# Fitting a two-helix minibinder to pyrroline-5-carboxylate reductase

A helical surface that mixes nonpolar side chains with charged ones poses two problems at once. A binder must cover the nonpolar patches with groups of matching shape, and it must offer a partner to any polar group that it cuts off from water. Here the surface belongs to pyrroline-5-carboxylate reductase from a Rhodospirillaceae bacterium, possibly a single domain of the enzyme, and the binder has 63 residues.

Target sequence: MSKNLNTRAQQATEEIFNILGVRPSGPQGDKVAQAIEQVIAQALKKGVERSTEAAMEVCAADRGMADRVSEEIRSANKALVANLSAMS

Starting binder: MSELEKKIELLEEAIADAEFQLEMFIEYGPSDPDEYERYKRILIFFIAFLKFYLKKYKKELAQ

Backbone model:
């Protein structure tokens, strides 16, 4: 694995600053990167909630399987988010 | 929008969300190789499961 979430957030932060023509201080840049990390983590959480709910609603013929897989998907997301926090 | 079209839209959104989760998991998933491979396979299966239903409903819409 070549990049972590913090690295991606810092790259996005630098692109935003280049667009704006502003280079804020190091602590301000760090806060922007942290905000981007939080947006990504929230998108992952909300995305799992949406996709597992969709599976339960539209896959009614296989609802038992959808429920079991959804529990594993939520567990995978918890593991991912925990690892992202440890790497930042 | 019909009930079938709503299901298709929900599945397309769910697939996009699940594919994002898989992309992030590939890059940032846990270091334990057994845990990593198990969850990665579950994510791949989940996407295939959703795509199966998407294809099914698109076929029904075309009738």
């Amino acid at each position: 694995m070549s990049k972590n979430l913090n690295t991606r957030a810092q790259q996005a932060t630098e692109e935003i600053f280049n667009i704006l023509g502003v280079r804020p201080s190091g602590p301000q840049g760090d806060k922007v990167a942290q905000a981007i990390e939080q947006v990504i983590a929230q998108a992952l959480k909300k995305g799992v909630e949406r996709s597992t709910e969709a599976a339960m609603e539209v896959c009614a013929a296989d609802r038992g399987m959808a429920d079991r897989v959804s529990e594993e998907i939520r567990s995978a997301n918890k593991a991912l988010v925990a690892n992202l926090s440890a790497m930042s | 929008m019909s009930e079938l079209e709503k299901k298709i839209e929900l599945l397309e959104e769910a697939i996009a969300d699940a594919e994002f989760q898989l992309e992030m998991f590939i890059e940032y998933g846990p270091s334990d190789p057994d845990e990593y491979e198990r969850y990665k396979r579950i994510l791949i299966f989940f996407i295939a499961f959703l795509k199966f239903y998407l294809k099914k409903y698109k076929k029904e819409l075309a009738q």

All structures and binding outcomes here are computer predictions, based on a model's assessment of the interface, and none is measured. Edits always refer to the binder. Each mutant is compared with the parent sequence, meaning the best design so far, and its edits are carried forward only if it improves on that parent.

## The aromatic face and the connecting loop

The first mutant is F20Y+Y39F. F20, on the binder's first helix, rests against target L44, while Y39, on the second, covers target S75, A76 and A79. The pair is disfavored by the calculation. No reliable bound structure emerges, so the effect of adding one hydroxyl cannot be separated from that of removing another.

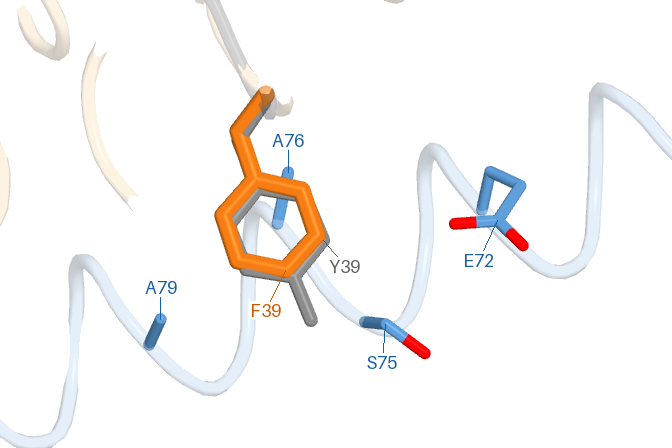
Y39F near target S75, A76 and A79, with the old side chain in gray, the new one in orange and target residues in blue. In every panel, a dashed line is a polar contact in that particular model; the text goes by what most predictions agree on, which may be fewer bonds.

F46Y adds a hydroxyl to a ring in the middle of helix 2 that sits among target S51, T52, A55, V69 and I73. The modelled interaction gets weaker, and the binder's placement becomes uncertain. This largely nonpolar hollow may offer the hydroxyl neither room nor a good hydrogen bond.

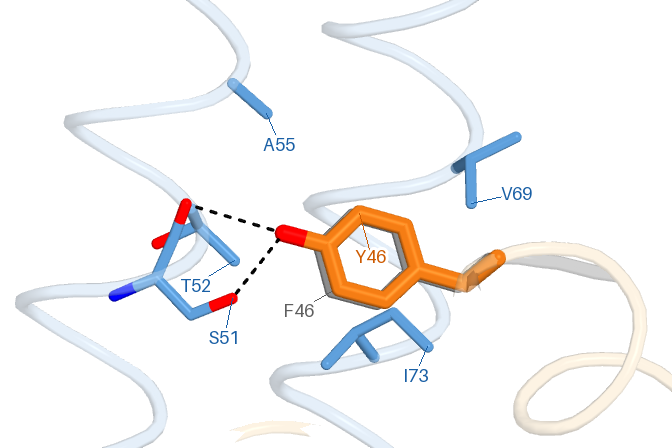
F46Y among target S51, T52, A55, V69 and I73.

G29H puts a side chain on the loop between the helices, where the glycine backbone hydrogen-bonds to target N83. The edit is predicted to be harmless, though it brings no gain. Histidine only grazes target S2 and N83, and binder Y28 loses its hydrogen bond to target R8. The new ring seems to find little to hold.

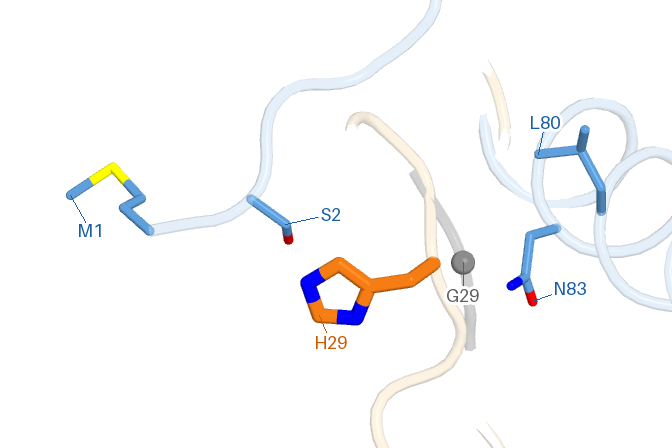
G29H beside target S2 and N83.

F46I replaces the ring that contacts target S51, T52, A55, V69 and I73 with a smaller, branched hydrocarbon. This mutant is far inferior by the score and yields no dependable complex. Since tyrosine also falls short, the hollow probably needs both the flat reach of phenylalanine and its nonpolar tip.

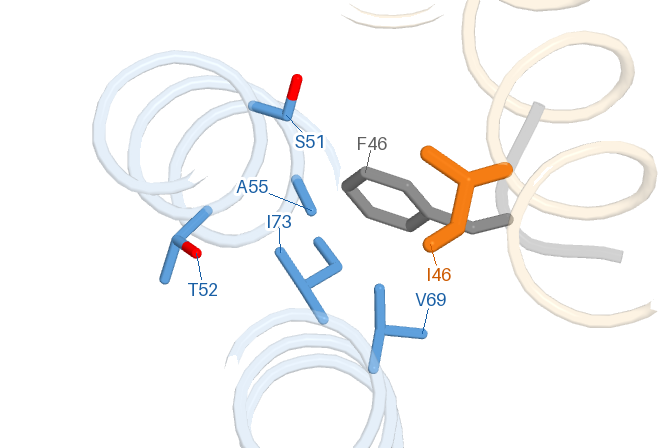
F46I with target S51, A55, V69 and I73.

## The ends and flanks of the interface

L10F enlarges a helix 1 leucine that leans on target V58. The calculation strongly disfavors it and cannot settle on a binding geometry. A rigid ring may be hard to accommodate here, although there are no contacts to confirm this.

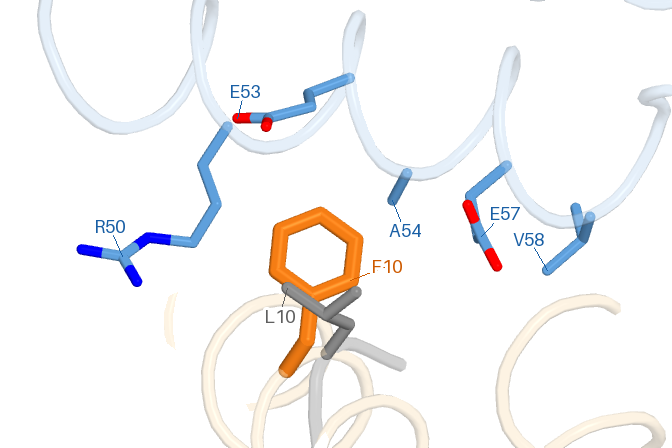
L10F near target A54, E57 and V58.

D17G+Y28S shortens two side chains on helix 1. D17 touches target G47 and forms a salt bridge with target R50. Y28 lies against target K3, N4, L5, R8 and L84, with hydrogen bonds to N4, R8 and N83. Together the edits are predicted to be harmful, and the complex is poorly defined. Loss of the ion pair, loss of the ring and glycine's tendency to loosen helices could each contribute.

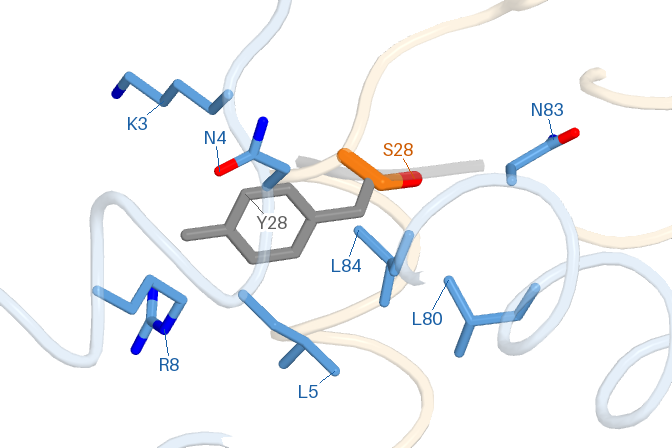
Y28S with target K3, N4, R8, N83 and L84.

E27M+Y57D alters opposite ends of the interface. E27 pairs with target R8, while Y57 touches target V58 and hydrogen-bonds to its backbone. The result is inferior by the score, with no trustworthy structure to inspect. Aspartate is probably too short to replace the tyrosine, but either edit could be responsible.

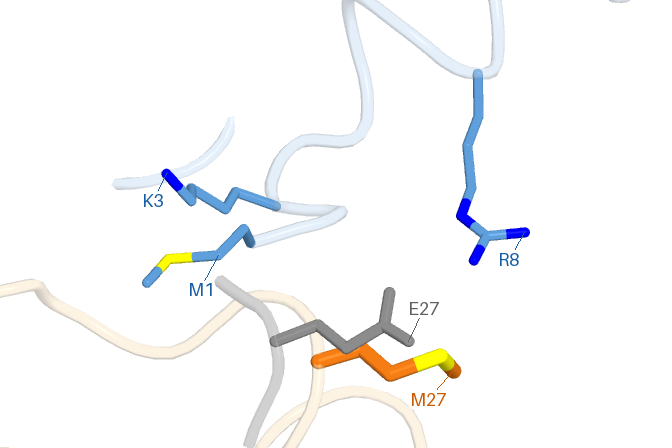
E27M near target M1, K3 and R8.

In Q21E+Y39F, the original glutamine touches target V48 and hydrogen-bonds to the backbone of target I73, and the tyrosine covers target S75, A76 and A79. The modelled interaction stays about as strong. E21 now hydrogen-bonds to both the side chain and backbone of target N77, and F39 keeps target S75 and A76. The new bonds may offset the lost contacts.

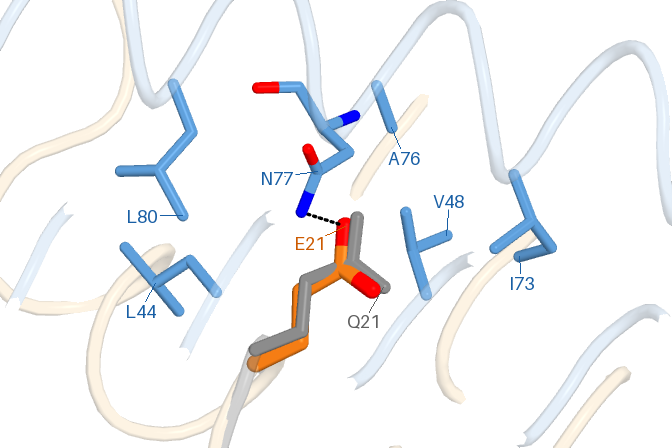
Q21E among target V48, I73 and N77.

L43F places a ring where a helix 2 leucine meets target I73. The calculation has no clear preference. Phenylalanine reaches target A76 as well, while binder Q21 trades its bond to target I73 for bonds to target G47 and S51. These changes appear to amount to an even exchange.

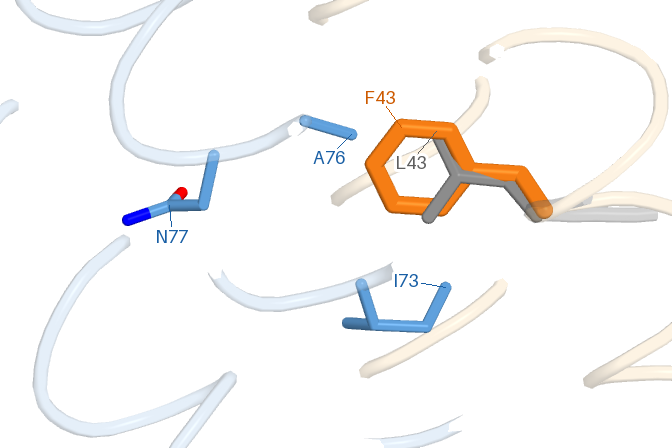
L43F beside target I73 and A76.

E27W removes the carboxylate that pairs with target R8. By the score, the mutant is level with the parent sequence. Tryptophan settles against target S2, so either this contact compensates or the salt bridge contributes little, as is common for ion pairs exposed to water.

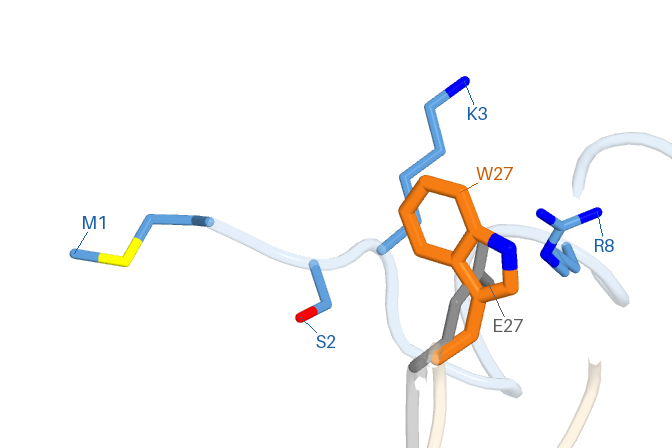
E27W near target S2 and R8.

## The central seam and its borders

A14E+Y53F changes an alanine facing target S51 and a tyrosine that touches target C59 and D62, hydrogen-bonding to the latter. The modelled interaction gets much weaker, and no convincing arrangement is found. Glutamate may crowd a space suited to a methyl group, and phenylalanine cannot make the hydrogen bond, but their shares of the loss are unknown.

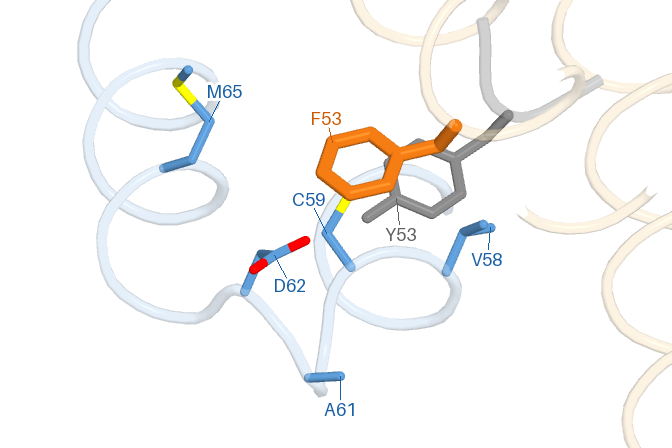
Y53F with target C59 and D62.

L43Q exchanges the leucine against target I73 for a polar amide. The edit is favored by the calculation, and this mutant becomes the parent sequence. Q43 touches both target I73 and A76. Binder Q21 leaves target V48 and gains a hydrogen bond to target N77, binder M24 reaches target L80, and binder Y28 loses target L5. Phenylalanine also reaches A76 without benefit, so the advantage may lie in how an amide lets its neighbors settle.

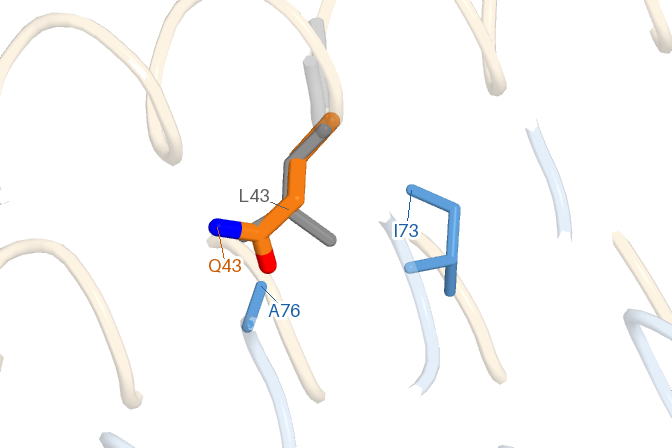
L43Q beside target I73 and A76.

With Q43 in place, L10D substitutes a short acid for the leucine on target V58. This is predicted to be harmful. Aspartate makes only glancing contact with target A54, and binder Q21 loses its bond to the backbone of target I73. Lost packing and repulsion from nearby target E57 are plausible causes.

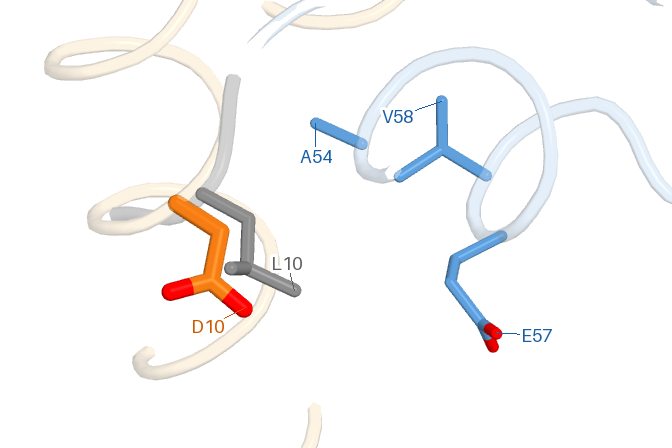
L10D near target A54, E57 and V58.

Y39R+F49H changes two rings on helix 2: Y39 over target S75, A76 and A79, and F49 among target C59, D62, M65 and A66. The calculation disfavors the pair heavily. R39 retains target S75 and A76 and hydrogen-bonds to the serine, but H49 touches only target V58. Helix 1 contacts also shift, with binder A14 leaving target S51. Emptying the F49 site is a likely cost, though that edit is not tested alone.

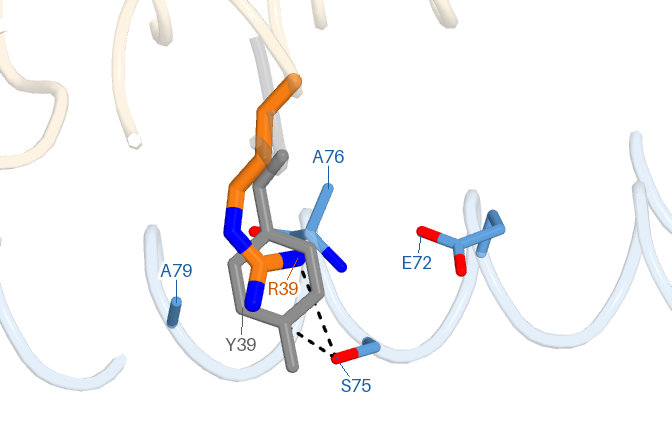
Y39R with target S75, A76 and A79.

Q21E puts a charge on the side chain that now hydrogen-bonds to target N77 and the backbone of target I73. The mutant is inferior by the score. Glutamate touches target L44 and N77 but makes neither bond, perhaps because it lacks the amide's donor group. The same edit is tolerated alongside F39 and L43, where it does bond to N77, so its effect seems to depend on its neighbors.

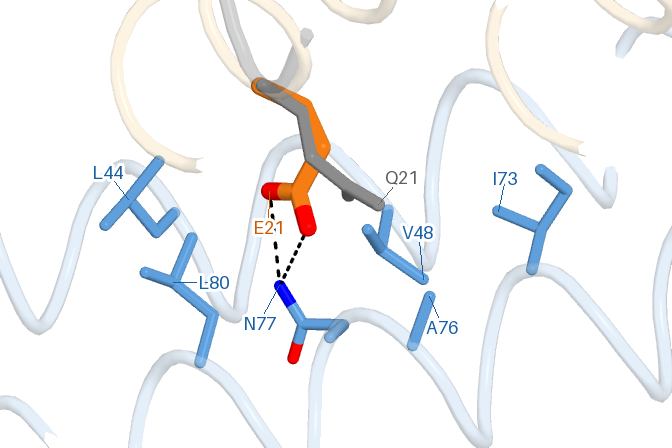
Q21E among target L44, I73 and N77.

L10F is now made in the Q43 background, again replacing the leucine on target V58. The modelled interaction gets far weaker, with no secure placement of the binder. The repeat suggests that the ring fits poorly with either leucine or glutamine at position 43.

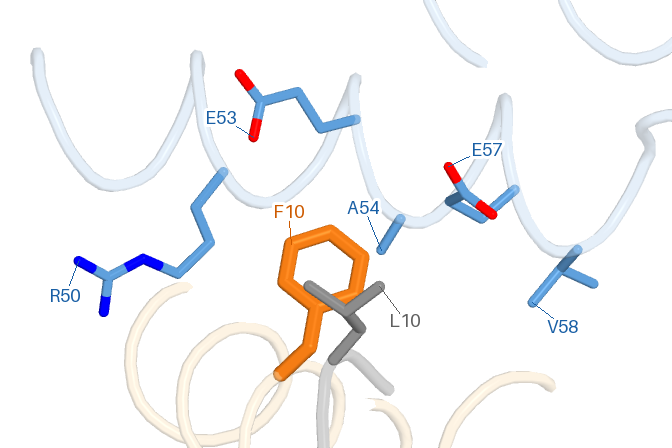
L10F with target A54, E57 and V58.

Q21N+Q43L shortens the amide bonded to target I73 and N77 and restores leucine where Q43 touches target I73 and A76. The combination is disfavored by the calculation. N21 merely brushes target L44, V48 and L80, and L43 loses target A76. Undoing the earlier gain could explain the result, and asparagine's shorter reach may add to it.

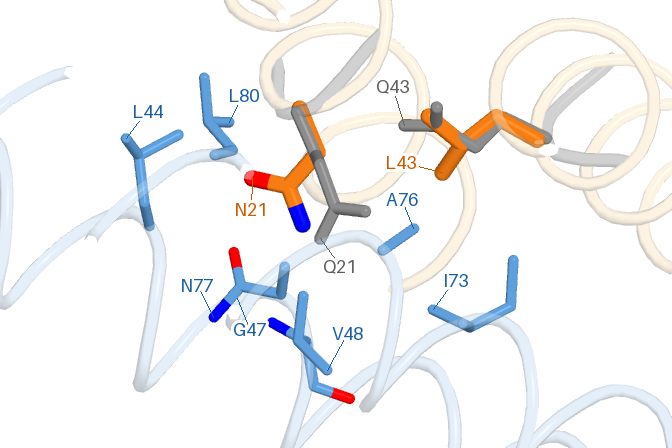
Q21N+Q43L with target L44, V48, I73, A76 and N77.

Q21N+Y39K keeps Q43, changing the glutamine bonded to target I73 and N77 and the tyrosine over target S75, A76 and A79. The edits are predicted to be harmful. N21 makes only faint contacts, with no hydrogen bond to the target, and K39 retains just target A76. Both positions lose contact, so both may contribute.

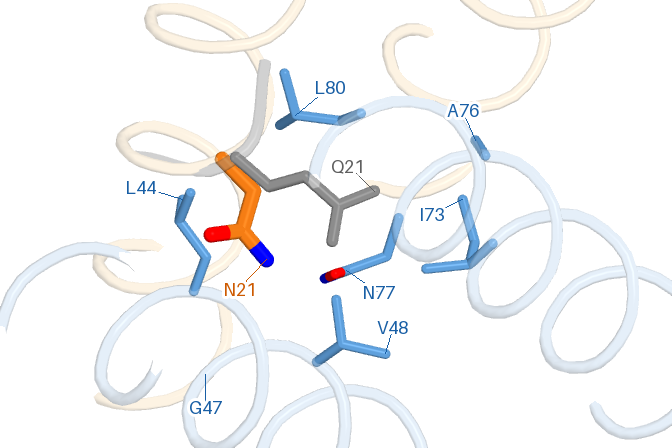
Q21N among target L44, G47, V48, N77 and L80.

L10K+L11A changes adjacent helix 1 leucines that both rest on target V58. The modelled interaction gets much stronger, and both edits are kept. K10 lies along target E57 and forms a salt bridge with it, while A11 still touches target V58. Binder Y53 gains target V58 and A61. Elsewhere, binder K7 leaves target V58, M24 leaves target L80, and Q21 loses its bond to target N77.

A flexible cation beside a target acid is a reasonable explanation, consistent with the poor predictions for aspartate and phenylalanine at position 10. However, the smaller residue at 11 may also let the helices seat better, so the gain belongs to the pair.

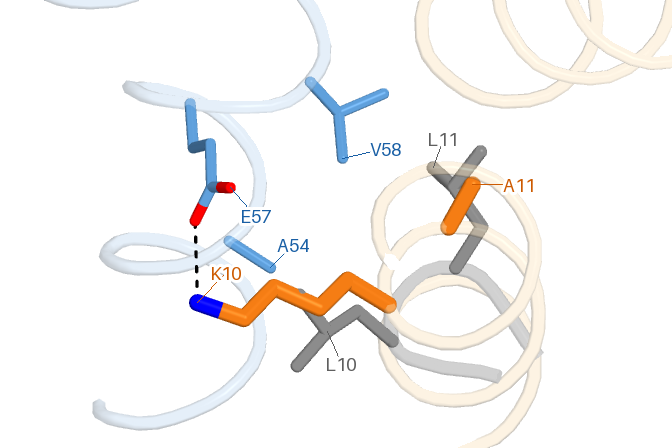
L10K+L11A near target A54, E57 and V58.

## The interface as a whole

The best design carries L10K+L11A+L43Q. It is far superior to the start by the score, and its interface is predicted with confidence.

Final binder: MSELEKKIEKAEEAIADAEFQLEMFIEYGPSDPDEYERYKRIQIFFIAFLKFYLKKYKKELAQ

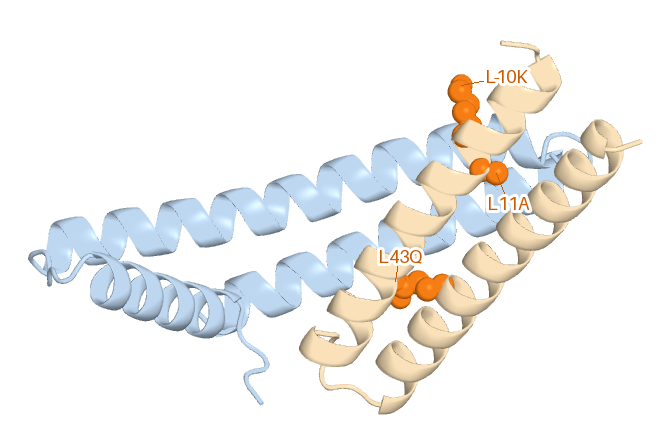
The final complex, with the target in pale blue, the binder in pale orange and side chains that differ from the start as orange spheres.

The predictions favor an aromatic face on helix 2. The clearest requirement is phenylalanine at binder position 46, against target A55, V69 and I73. Binder F49, Y53 and Y57 extend this face over the target stretch from V58 to A66, while Y28 and Y39 cover the other end. Evidence for these rings comes from paired edits, as does that for a small residue at 14 and an acid at 17 opposite target R50.

Around that face, the calculation prefers polar side chains of suitable length and charge: lysine at binder position 10 facing target E57, combined with alanine at 11, and glutamine at 21 and 43. Q21 changes partners between models and ends up bonded to the backbone of target G47, so its reach and versatility may matter more than any single bond. Binder positions 27 and 29 accept tryptophan and histidine, respectively, without predicted gain. The predictions argue against a phenyl ring or an acid at 10, a hydroxylated ring or a smaller branched side chain at 46, and combinations that shorten Q21 or trade the interface aromatics for polar residues.